Substitutions in a nanobody against a phage tail assembly chaperone

The site on this phage tail assembly chaperone, from an unclassified Alcaligenes, posed a mixed chemical problem. A helical surface set aromatic and aliphatic side chains beside a negatively charged glutamate, while a nearby loop offered small residues and polar backbone groups. A binder had to cover the hydrophobic parts without leaving the polar ones buried and unpaired. All structures and changes in binding described here were computed rather than measured.

Target sequence: MRHDNLIYVLLKKYPAAVHGQDFWVGHPINRTTGEQSGAPFIMDWRLENTSMPTSEDIADLWQQYGEEALAYEFSTNARAQRDALLLELDSIVNNPLRFTSFEAVEQSSLAEYRQALLDVPQQAGFPNAIDWPKKPECIARA

Starting nanobody sequence: DVQLQESGGGLVQAGGSLRLSCAASGSLSSFLFVGWWRQAPGKEREFVARILSGGDIKLADSVKGRFTISIDSAENTLALQMNRLKPEDTAVYYCFARNSRQYWGQGTQVTVSS

In silico complex, binder last:
């Protein structure tokens, strides 16, 4: 379970709650990599008339909403990655001097790549397993 | 970088069984998602089965009641037990693992003859 997954499953049970106002989630980090090194936990719980979820409550929420929480995280990250690739590509294809320097077959490959990036969310495996379009080699010359 | 290696594929008659195994170079318990996908010739890759971190299991409807997925923590292997195999199960089977990155095995061929 990731930090954002715990926030997600808590908000499924408490949809009016706001992370950063009504509750706070933390996680341990690896001091060398800065990455999450253990399970997330509730740092503070301020919802009135509601007891802080126990570890057993969190495990039950994970069993109920864990697949959905992972799909949300994976979808969010995939869309951010796709948008970054589109931004890189558009900096090239929206520059007339750069774009006209490519051969017609290369221009077609760039257009196909752009459409394939836009279509990532429609892949059968999205968001759990993504077949990322291969970046055309001509981008490296730009 | 994590490497995944499938084994146990082969040729079997319809109604037969096969057990696929996937060895990982890193701990399988460190992944958020581990599972199996398959691809028949000329078709898109399709979901077969997965285990989430925490142990929740899902199987595709087409394999429910016939396939079983499990992790052997001691051997650090992911297994797919395939029973009552049908010609429609003929495909390359891929081991898959996911955290922030996704990792695919090389694939193992399963062929079910009628």
């Amino acid at each position: 379970m990731r930090h954002d997954n715990l926030i997600y499953v808590l908000l499924k049970k408490y949809p009016a709650a706001v992370h950063g106002q009504d509750f706070w989630v933390g996680h341990p980090i690896n001091r060398t990599t800065g990455e999450q090194s253990g399970a997330p936990f509730i740092m503070d719980w301020r919802l009135e008339n509601t007891s802080m979820p126990t570890s057993e409550d969190i495990a039950d929420l994970w069993q109920q909403y864990g697949e959905e929480a992972l799909a949300y995280e994976f979808s969010t990250n995939a869309r951010a990655q796709r948008d970054a690739l589109l931004l890189e590509l558009d900096s090239i294809v929206n520059n007339p001097l750069r774009f006209t320097s490519f051969e017609a077959v290369e221009q077609s490959s760039l257009a196909e790549y752009r459409q394939a990036l836009l279509d990532v969310p429609q892949q059968a495996g999205f968001p759990n397993a993504i077949d990322w379009p291969k970046k055309p080699e001509c981008i490296a010359r730009a | 970088d994590v490497q995944l290696q499938e084994s146990g594929g082969g040729l079997v008659q319809a109604g037969g069984s096969l057990r696929l195994s996937c060895a990982a170079s890193g701990s399988l318990s460190s992944f958020l998602f581990v599972g199996w996908w398959r691809q028949a010739p000329g078709k898109e890759r399709e979901f077969v089965a997965r285990i989430l971190s925490g142990g929740d299991i899902k199987l595709a409807d087409s394999v429910k009641g016939r396939f079983t997925i499990s992790i052997d923590s001691a051997e650090n292997t992911l297994a797919l037990q395939m029973n009552r195999l049908k010609p429609e199960d003929t495909a390359v089977y891929y081991c898959f693992a996911r955290n922030s990155r996704q990792y695919w095995g090389q694939g193992t061929q399963v062929t079910v003859s009628s």

Residues were numbered sequentially along each chain, not by an antibody convention. Each variant was made from the best design so far, called the parent, and compared with it.

The Leu32Val/Arg98Lys/Asn99Val variant was predicted to bind far worse than the starting design. In the parent, binder Leu32 in CDR1 lay against target Arg2, Leu70 and Phe74. In CDR3, Arg98 met target Phe74 and hydrogen-bonded to the backbone of Pro127 and Asn128, while binder Asn99 only grazed Phe74. The variant could not be placed reliably, and the loss could not be assigned to one substitution.

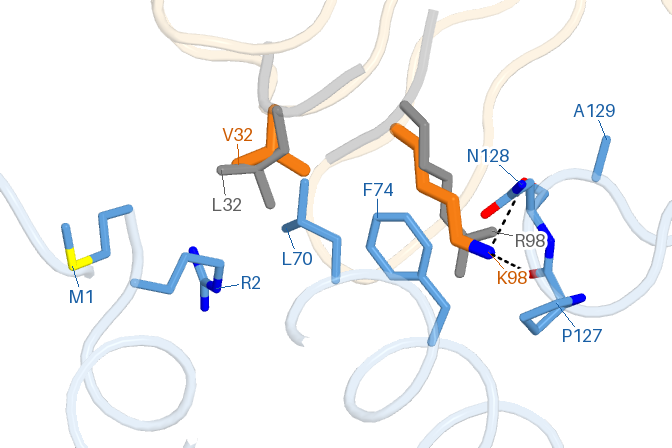
Leu32Val and Arg98Lys, with old side chains in gray, new ones in orange, and target residues including Leu70, Phe74 and Asn128 in blue. Throughout, dashed lines are the polar contacts of just the one model drawn; a bond that most other predictions lack is treated as absent in the text.

Relative to the parent, Leu32Ser/Arg50Asn/Leu52His was expected to bind about the same, and it was not kept. Binder Ser32 retained only target Leu70. In CDR2, Asn50 lost the arginine's salt bridge to target Glu67, His52 kept Glu67 but lost Leu70, and binder Ser53 lost its backbone hydrogen bond to target Trp62. The contacts did not explain why these losses cost so little.

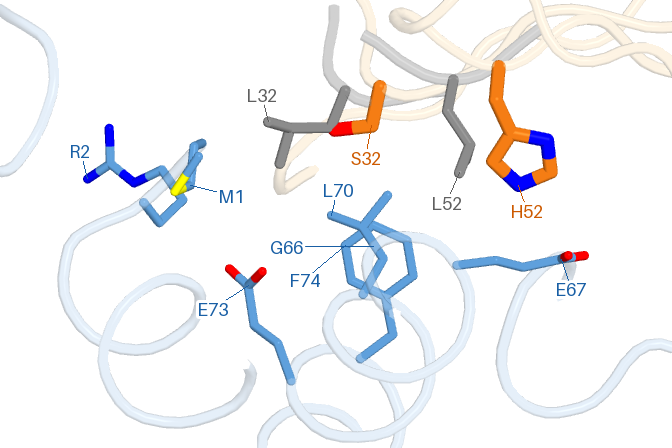
Leu32Ser and Leu52His near target Arg2, Glu67, Leu70 and Phe74.

For Ser53Glu/Asn99Asp/Ser100Gly, the computed call was improved binding. Binder Glu53 in CDR2 kept the backbone hydrogen bond to target Trp62 and added a hydrogen bond to the backbone of Met1. In CDR3, Asp99 brushed target Arg2, Gly100 made no lasting contact, and unchanged Gln102 gained contact with target Ala129. Acidic side chains plausibly suited the target's positively charged N-terminal end, though no substitution was tested alone. This variant became the parent.

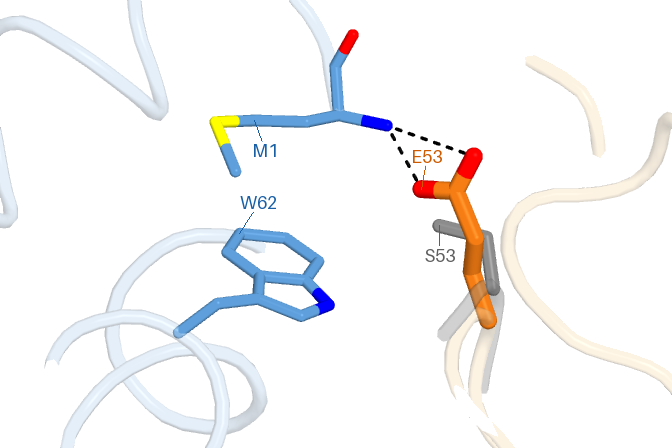
Ser53Glu beside target Met1 and Trp62.

Phe96Asn read as a large loss in predicted affinity. The binder's CDR3 phenylalanine had rested against target Asn128 and Ala129, and with asparagine no dependable binding arrangement emerged. A small polar amide probably could not replace the broad ring surface against this loop.

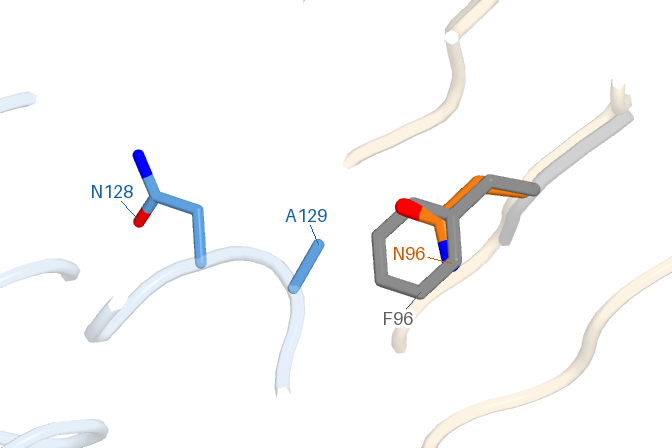
Phe96Asn beside target Asn128 and Ala129.

Per the model, Arg101Lys probably left recognition of the target intact. Binder Arg101 in CDR3 had only skimmed target Glu35, and lysine found no consistent partner. Exchanging one positive side chain for another at the rim apparently mattered little, and the parent was retained.

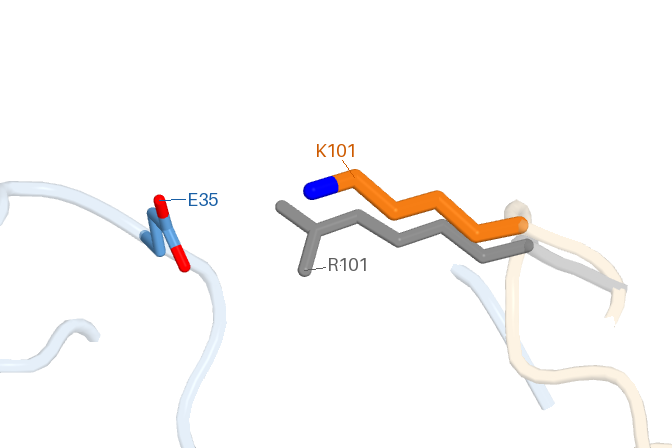
Arg101Lys near target Glu35.

I called Phe96Ser a loser for predicted binding, by a wide margin. It removed the ring that had covered target Asn128 and Ala129, and the complex became uncertain. As with asparagine, the likely cause was too little hydrophobic surface.

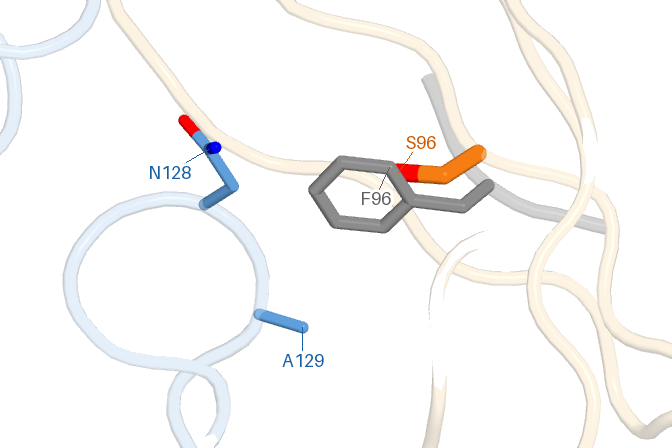
Phe96Ser beside target Asn128 and Ala129.

The Arg50Asn/Phe96Leu/Asp99Gln variant was compared with the parent, and its modelled binding was judged worse. Binder Asn50 reduced the salt bridge with target Glu67 to a glancing contact, and Leu96 reached target Ala129 but not Asn128. Binder Gln99 lost the light touch on target Arg2, and unchanged Leu32 lost target Phe74. Leucine may have partly substituted for the ring, but the individual costs could not be separated.

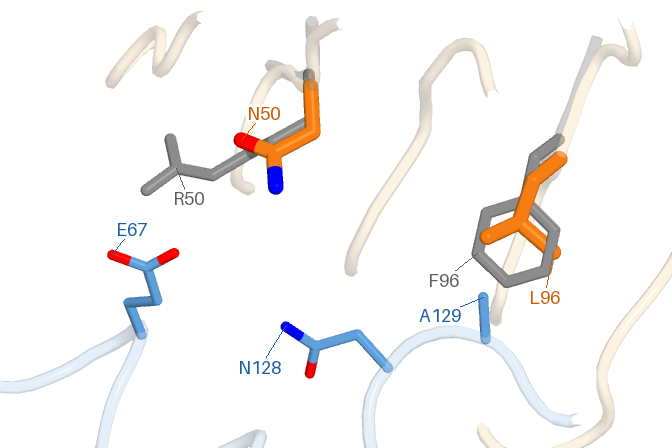
Phe96Leu and Arg50Asn with target Glu67, Asn128 and Ala129.

Relative to the parent, Leu32Ile/Gly54Met/Phe96His was predicted to bind far worse. Binder Ile32 kept target Arg2 and Leu70 but lost Met1 and Phe74, and His96 held only target Ala129. In CDR2, where glycine had grazed target Gln63, Met54 leaned on target Trp62, while neighbouring binder Glu53 lost its backbone hydrogen bond to that tryptophan. The new hydrophobic contact apparently did not repay the losses.

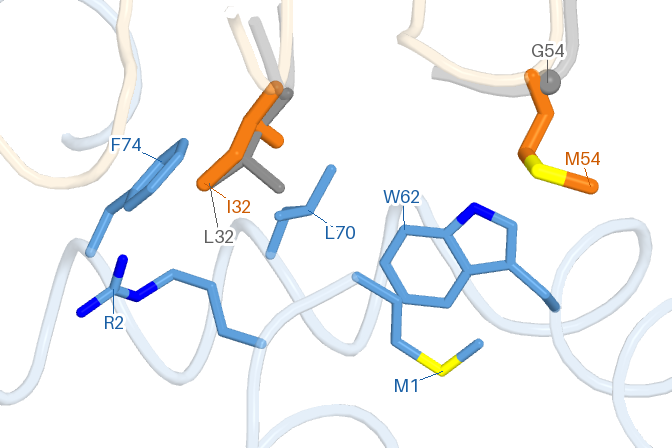
Leu32Ile and Gly54Met among target Met1, Arg2, Trp62, Leu70 and Phe74.

For Leu32Phe/Asp56Asn/Arg98Val, the computed call was greatly weakened binding. No trustworthy placement was found. Binder Asp56 in CDR2 had only brushed target Gln63, whereas Leu32 and Arg98 had both engaged target Phe74. Valine could not supply arginine's side-chain hydrogen bonds to the target loop, a plausible contribution that this variant did not isolate.

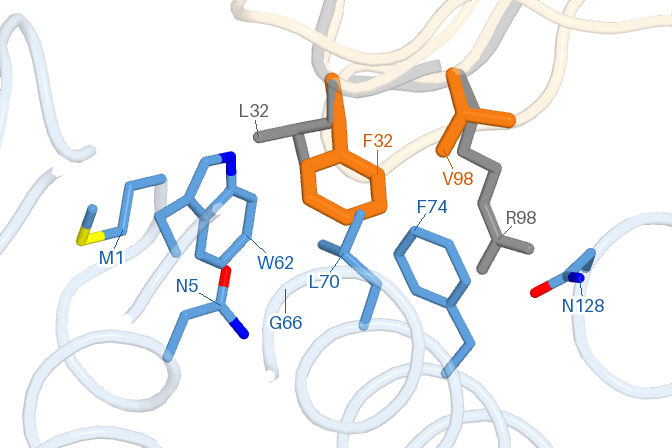
Leu32Phe and Arg98Val, laid onto the parent's pose, near target Trp62, Leu70, Phe74 and Asn128.

My read on Phe33Thr/Glu53Ile/Asp99Gln was a large loss in expected affinity. In the parent, CDR1 residue Phe33 lay against target Asn128, Glu53 bonded to target Met1 and Trp62, and Asp99 sat lightly by target Arg2. The variant had no well-defined fit. Losing the ring, the negative charges, or both could have been responsible.

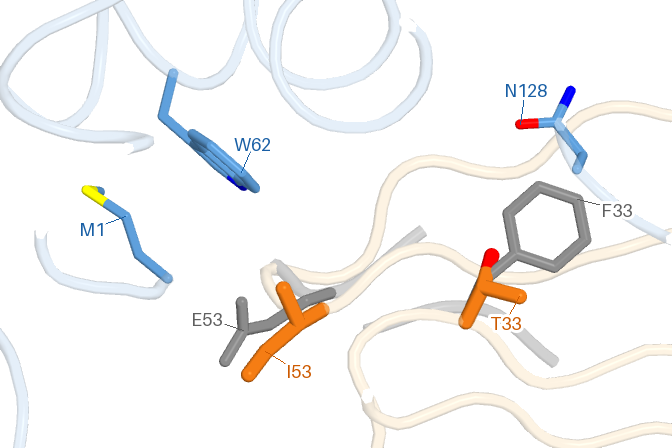
Glu53Ile and Phe33Thr with target Met1, Trp62 and Asn128.

Per the model, Leu52His probably impaired recognition severely. Binder Leu52 had contacted target Leu70, and the histidine variant could not be positioned with confidence. A polar ring may have fitted this helical surface poorly in this parent. However, the same substitution had been tolerated in the starting design alongside Leu32Ser/Arg50Asn, so its cost seemed to depend on the surrounding residues.

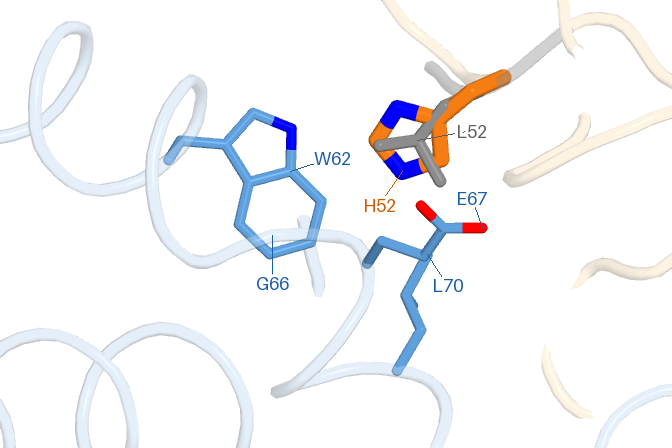
Leu52His near target Trp62, Gly66, Glu67 and Leu70.

I called Arg50Ala/Asp56Glu/Phe96Tyr a heavy loser for predicted binding. Alanine removed the charge that had paired with target Glu67, glutamate lengthened the acid near target Gln63, and tyrosine added a hydroxyl to the ring beside target Asn128 and Ala129. Without a reliable structure or a single-substitution variant, the effect of tyrosine itself remained open.

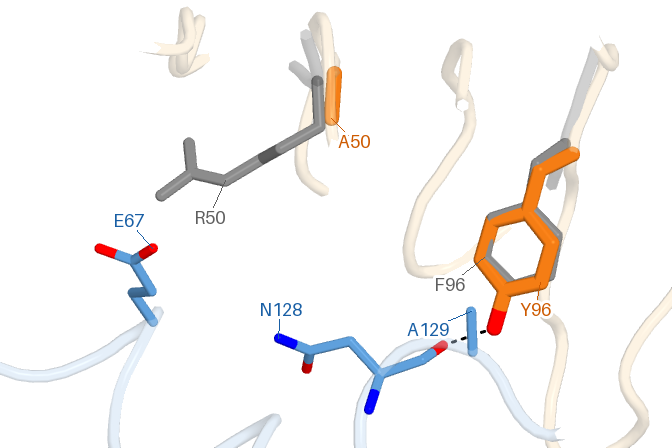
Phe96Tyr and Arg50Ala with target Glu67, Asn128 and Ala129.

The Asp56Asn variant was set against the parent, and its modelled binding was judged better. Both side chains only grazed target Gln63, and binder Leu52 lost contact with target Leu70, so the contacts did not explain the gain. Removing a negative charge near an acidic target helix was one possible reason. Asn56 was carried forward.

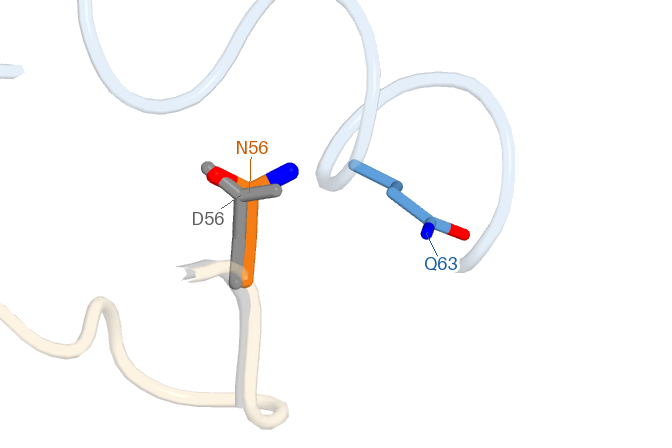
Asp56Asn beside target Gln63.

Relative to this new parent, Arg98Lys was expected to bind worse. Lysine preserved the contact with target Phe74 and the hydrogen bonds to the backbone of Pro127 and Asn128. Elsewhere, binder Phe33 lost target Phe74, and binder Leu52 exchanged target Gly66 for Glu67. Positive charge alone seemed insufficient, perhaps because arginine's flat guanidinium group held the neighbouring surfaces in better register.

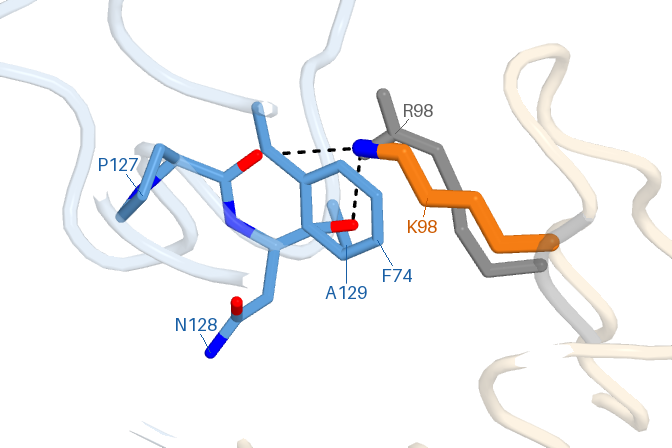
Arg98Lys with target Phe74, Pro127, Asn128 and Ala129.

For Leu52Ser/Phe96Ile/Gln102Ile, the computed call was much weaker binding. In the parent, Leu52 met target Trp62 and Gly66, Phe96 covered target Asn128 and Ala129, and Gln102 lay along target Ala129 and Ile130, hydrogen-bonding to the latter's backbone. The variant gave no credible complex, possibly because it disturbed helix and loop contacts together.

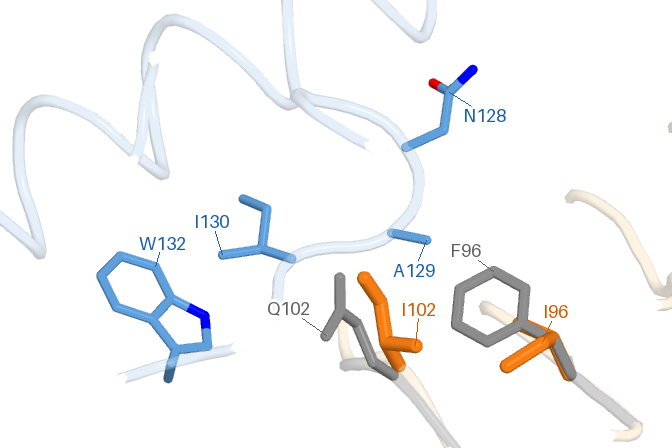
Gln102Ile and Phe96Ile, laid onto the parent's pose, near target Asn128, Ala129, Ile130 and Trp132.

Arg50His/Asn56Tyr/Gly100Gln read as a gain in predicted affinity. Binder His50 gave up the salt bridge to target Glu67 for a faint contact. Tyr56 settled against target Trp62 and Gln63, where asparagine had only skimmed Gln63. Binder Gln100 lightly reached target Arg2, Glu73, Phe74 and Asn77, which glycine had not. Added aromatic surface may have outweighed the lost ion pair, especially as binder Lys58 still paired with Glu67, but the gain belonged to the set. This variant became the parent.

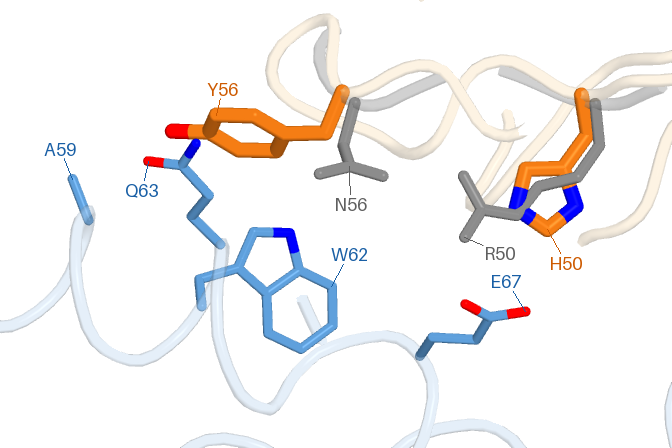
Asn56Tyr and Arg50His near target Ala59, Trp62, Gln63 and Glu67.

Per the model, Leu32Val probably left recognition unchanged. The shorter side chain lost target Arg2 but kept Leu70 and Phe74, which apparently sufficed. This suggested that valine alone had not caused the large loss in Leu32Val/Arg98Lys/Asn99Val, although the parents differed. Leu32 was retained.

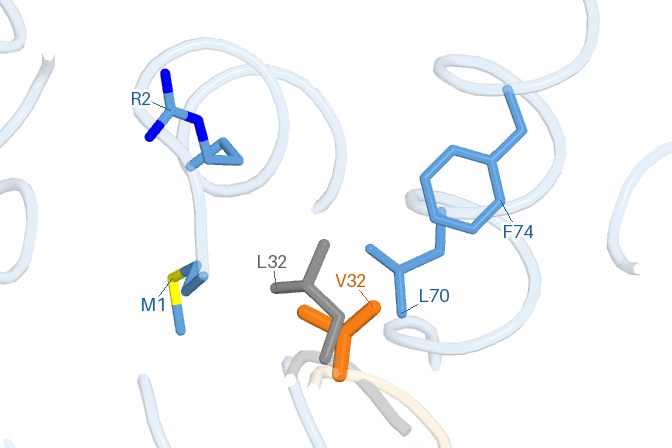
Leu32Val among target Met1, Arg2, Leu70 and Phe74.

I called Leu32Phe/Leu52Phe/Lys58Asn a loser for predicted binding. Binder Phe32 exchanged target Arg2 for Trp62, and Phe52 added target Glu67 and Leu70. In CDR2, Asn58 replaced lysine's packing and salt bridge with target Glu67 by a hydrogen bond. Binder Glu53 traded its earlier bonds to target Met1 and Trp62 for a different one to Trp62, and binder Tyr56 lost that tryptophan. The larger rings may have displaced useful neighbours, though the missing charge could also have explained the loss.

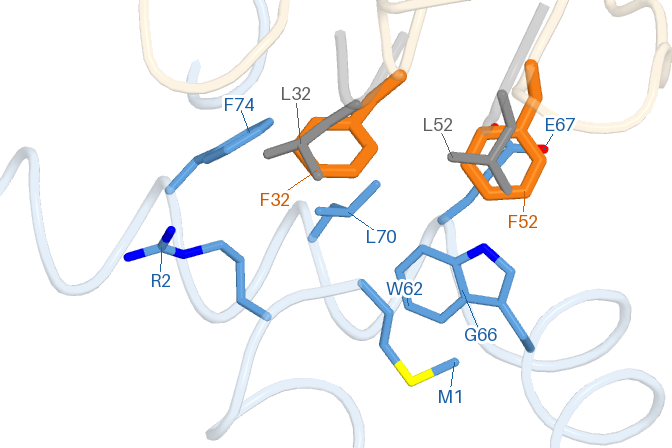
Leu32Phe and Leu52Phe near target Trp62, Gly66, Glu67, Leu70 and Phe74.

The best design overall carried Arg50His/Ser53Glu/Asp56Tyr/Asn99Asp/Ser100Gln relative to the start. It was predicted to bind far better than the starting nanobody, with a confidently modelled interface.

Final nanobody sequence: DVQLQESGGGLVQAGGSLRLSCAASGSLSSFLFVGWWRQAPGKEREFVAHILEGGYIKLADSVKGRFTISIDSAENTLALQMNRLKPEDTAVYYCFARDQRQYWGQGTQVTVSS

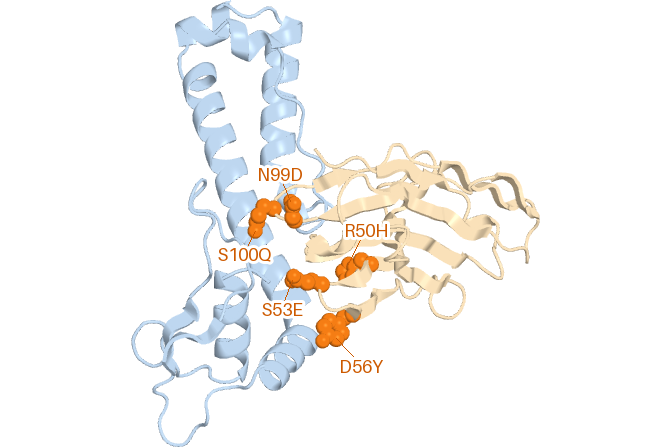
The final complex, with the target in pale blue, the binder in pale orange, and side chains that differ from the start as orange spheres.

At the target loop, the predictions favored the binder's phenylalanine at 96 against Asn128 and Ala129, and its arginine at 98 spanning target Phe74 and the loop backbone. Single substitutions supported both preferences. Binder Phe33, Gln102 and the framework residues Trp37 and Trp104 completed this surface, but none was tested alone.

Along the target helices, the predictions favored leucine at binder position 52 and accepted leucine or valine at 32. They preferred a neutral residue to aspartate at 56, with tyrosine reaching target Trp62 in the best design. Glutamate at 53 for target Met1 and lysine at 58 for target Glu67 were supported only by combined substitutions. The salt bridge from binder position 50 appeared dispensable in some combinations, and position 101 tolerated lysine. The predictions argued against small polar residues at 96, lysine at 98 and histidine introduced alone at 52, and they suggested avoiding combinations that add bulk at the expense of existing hydrogen bonds.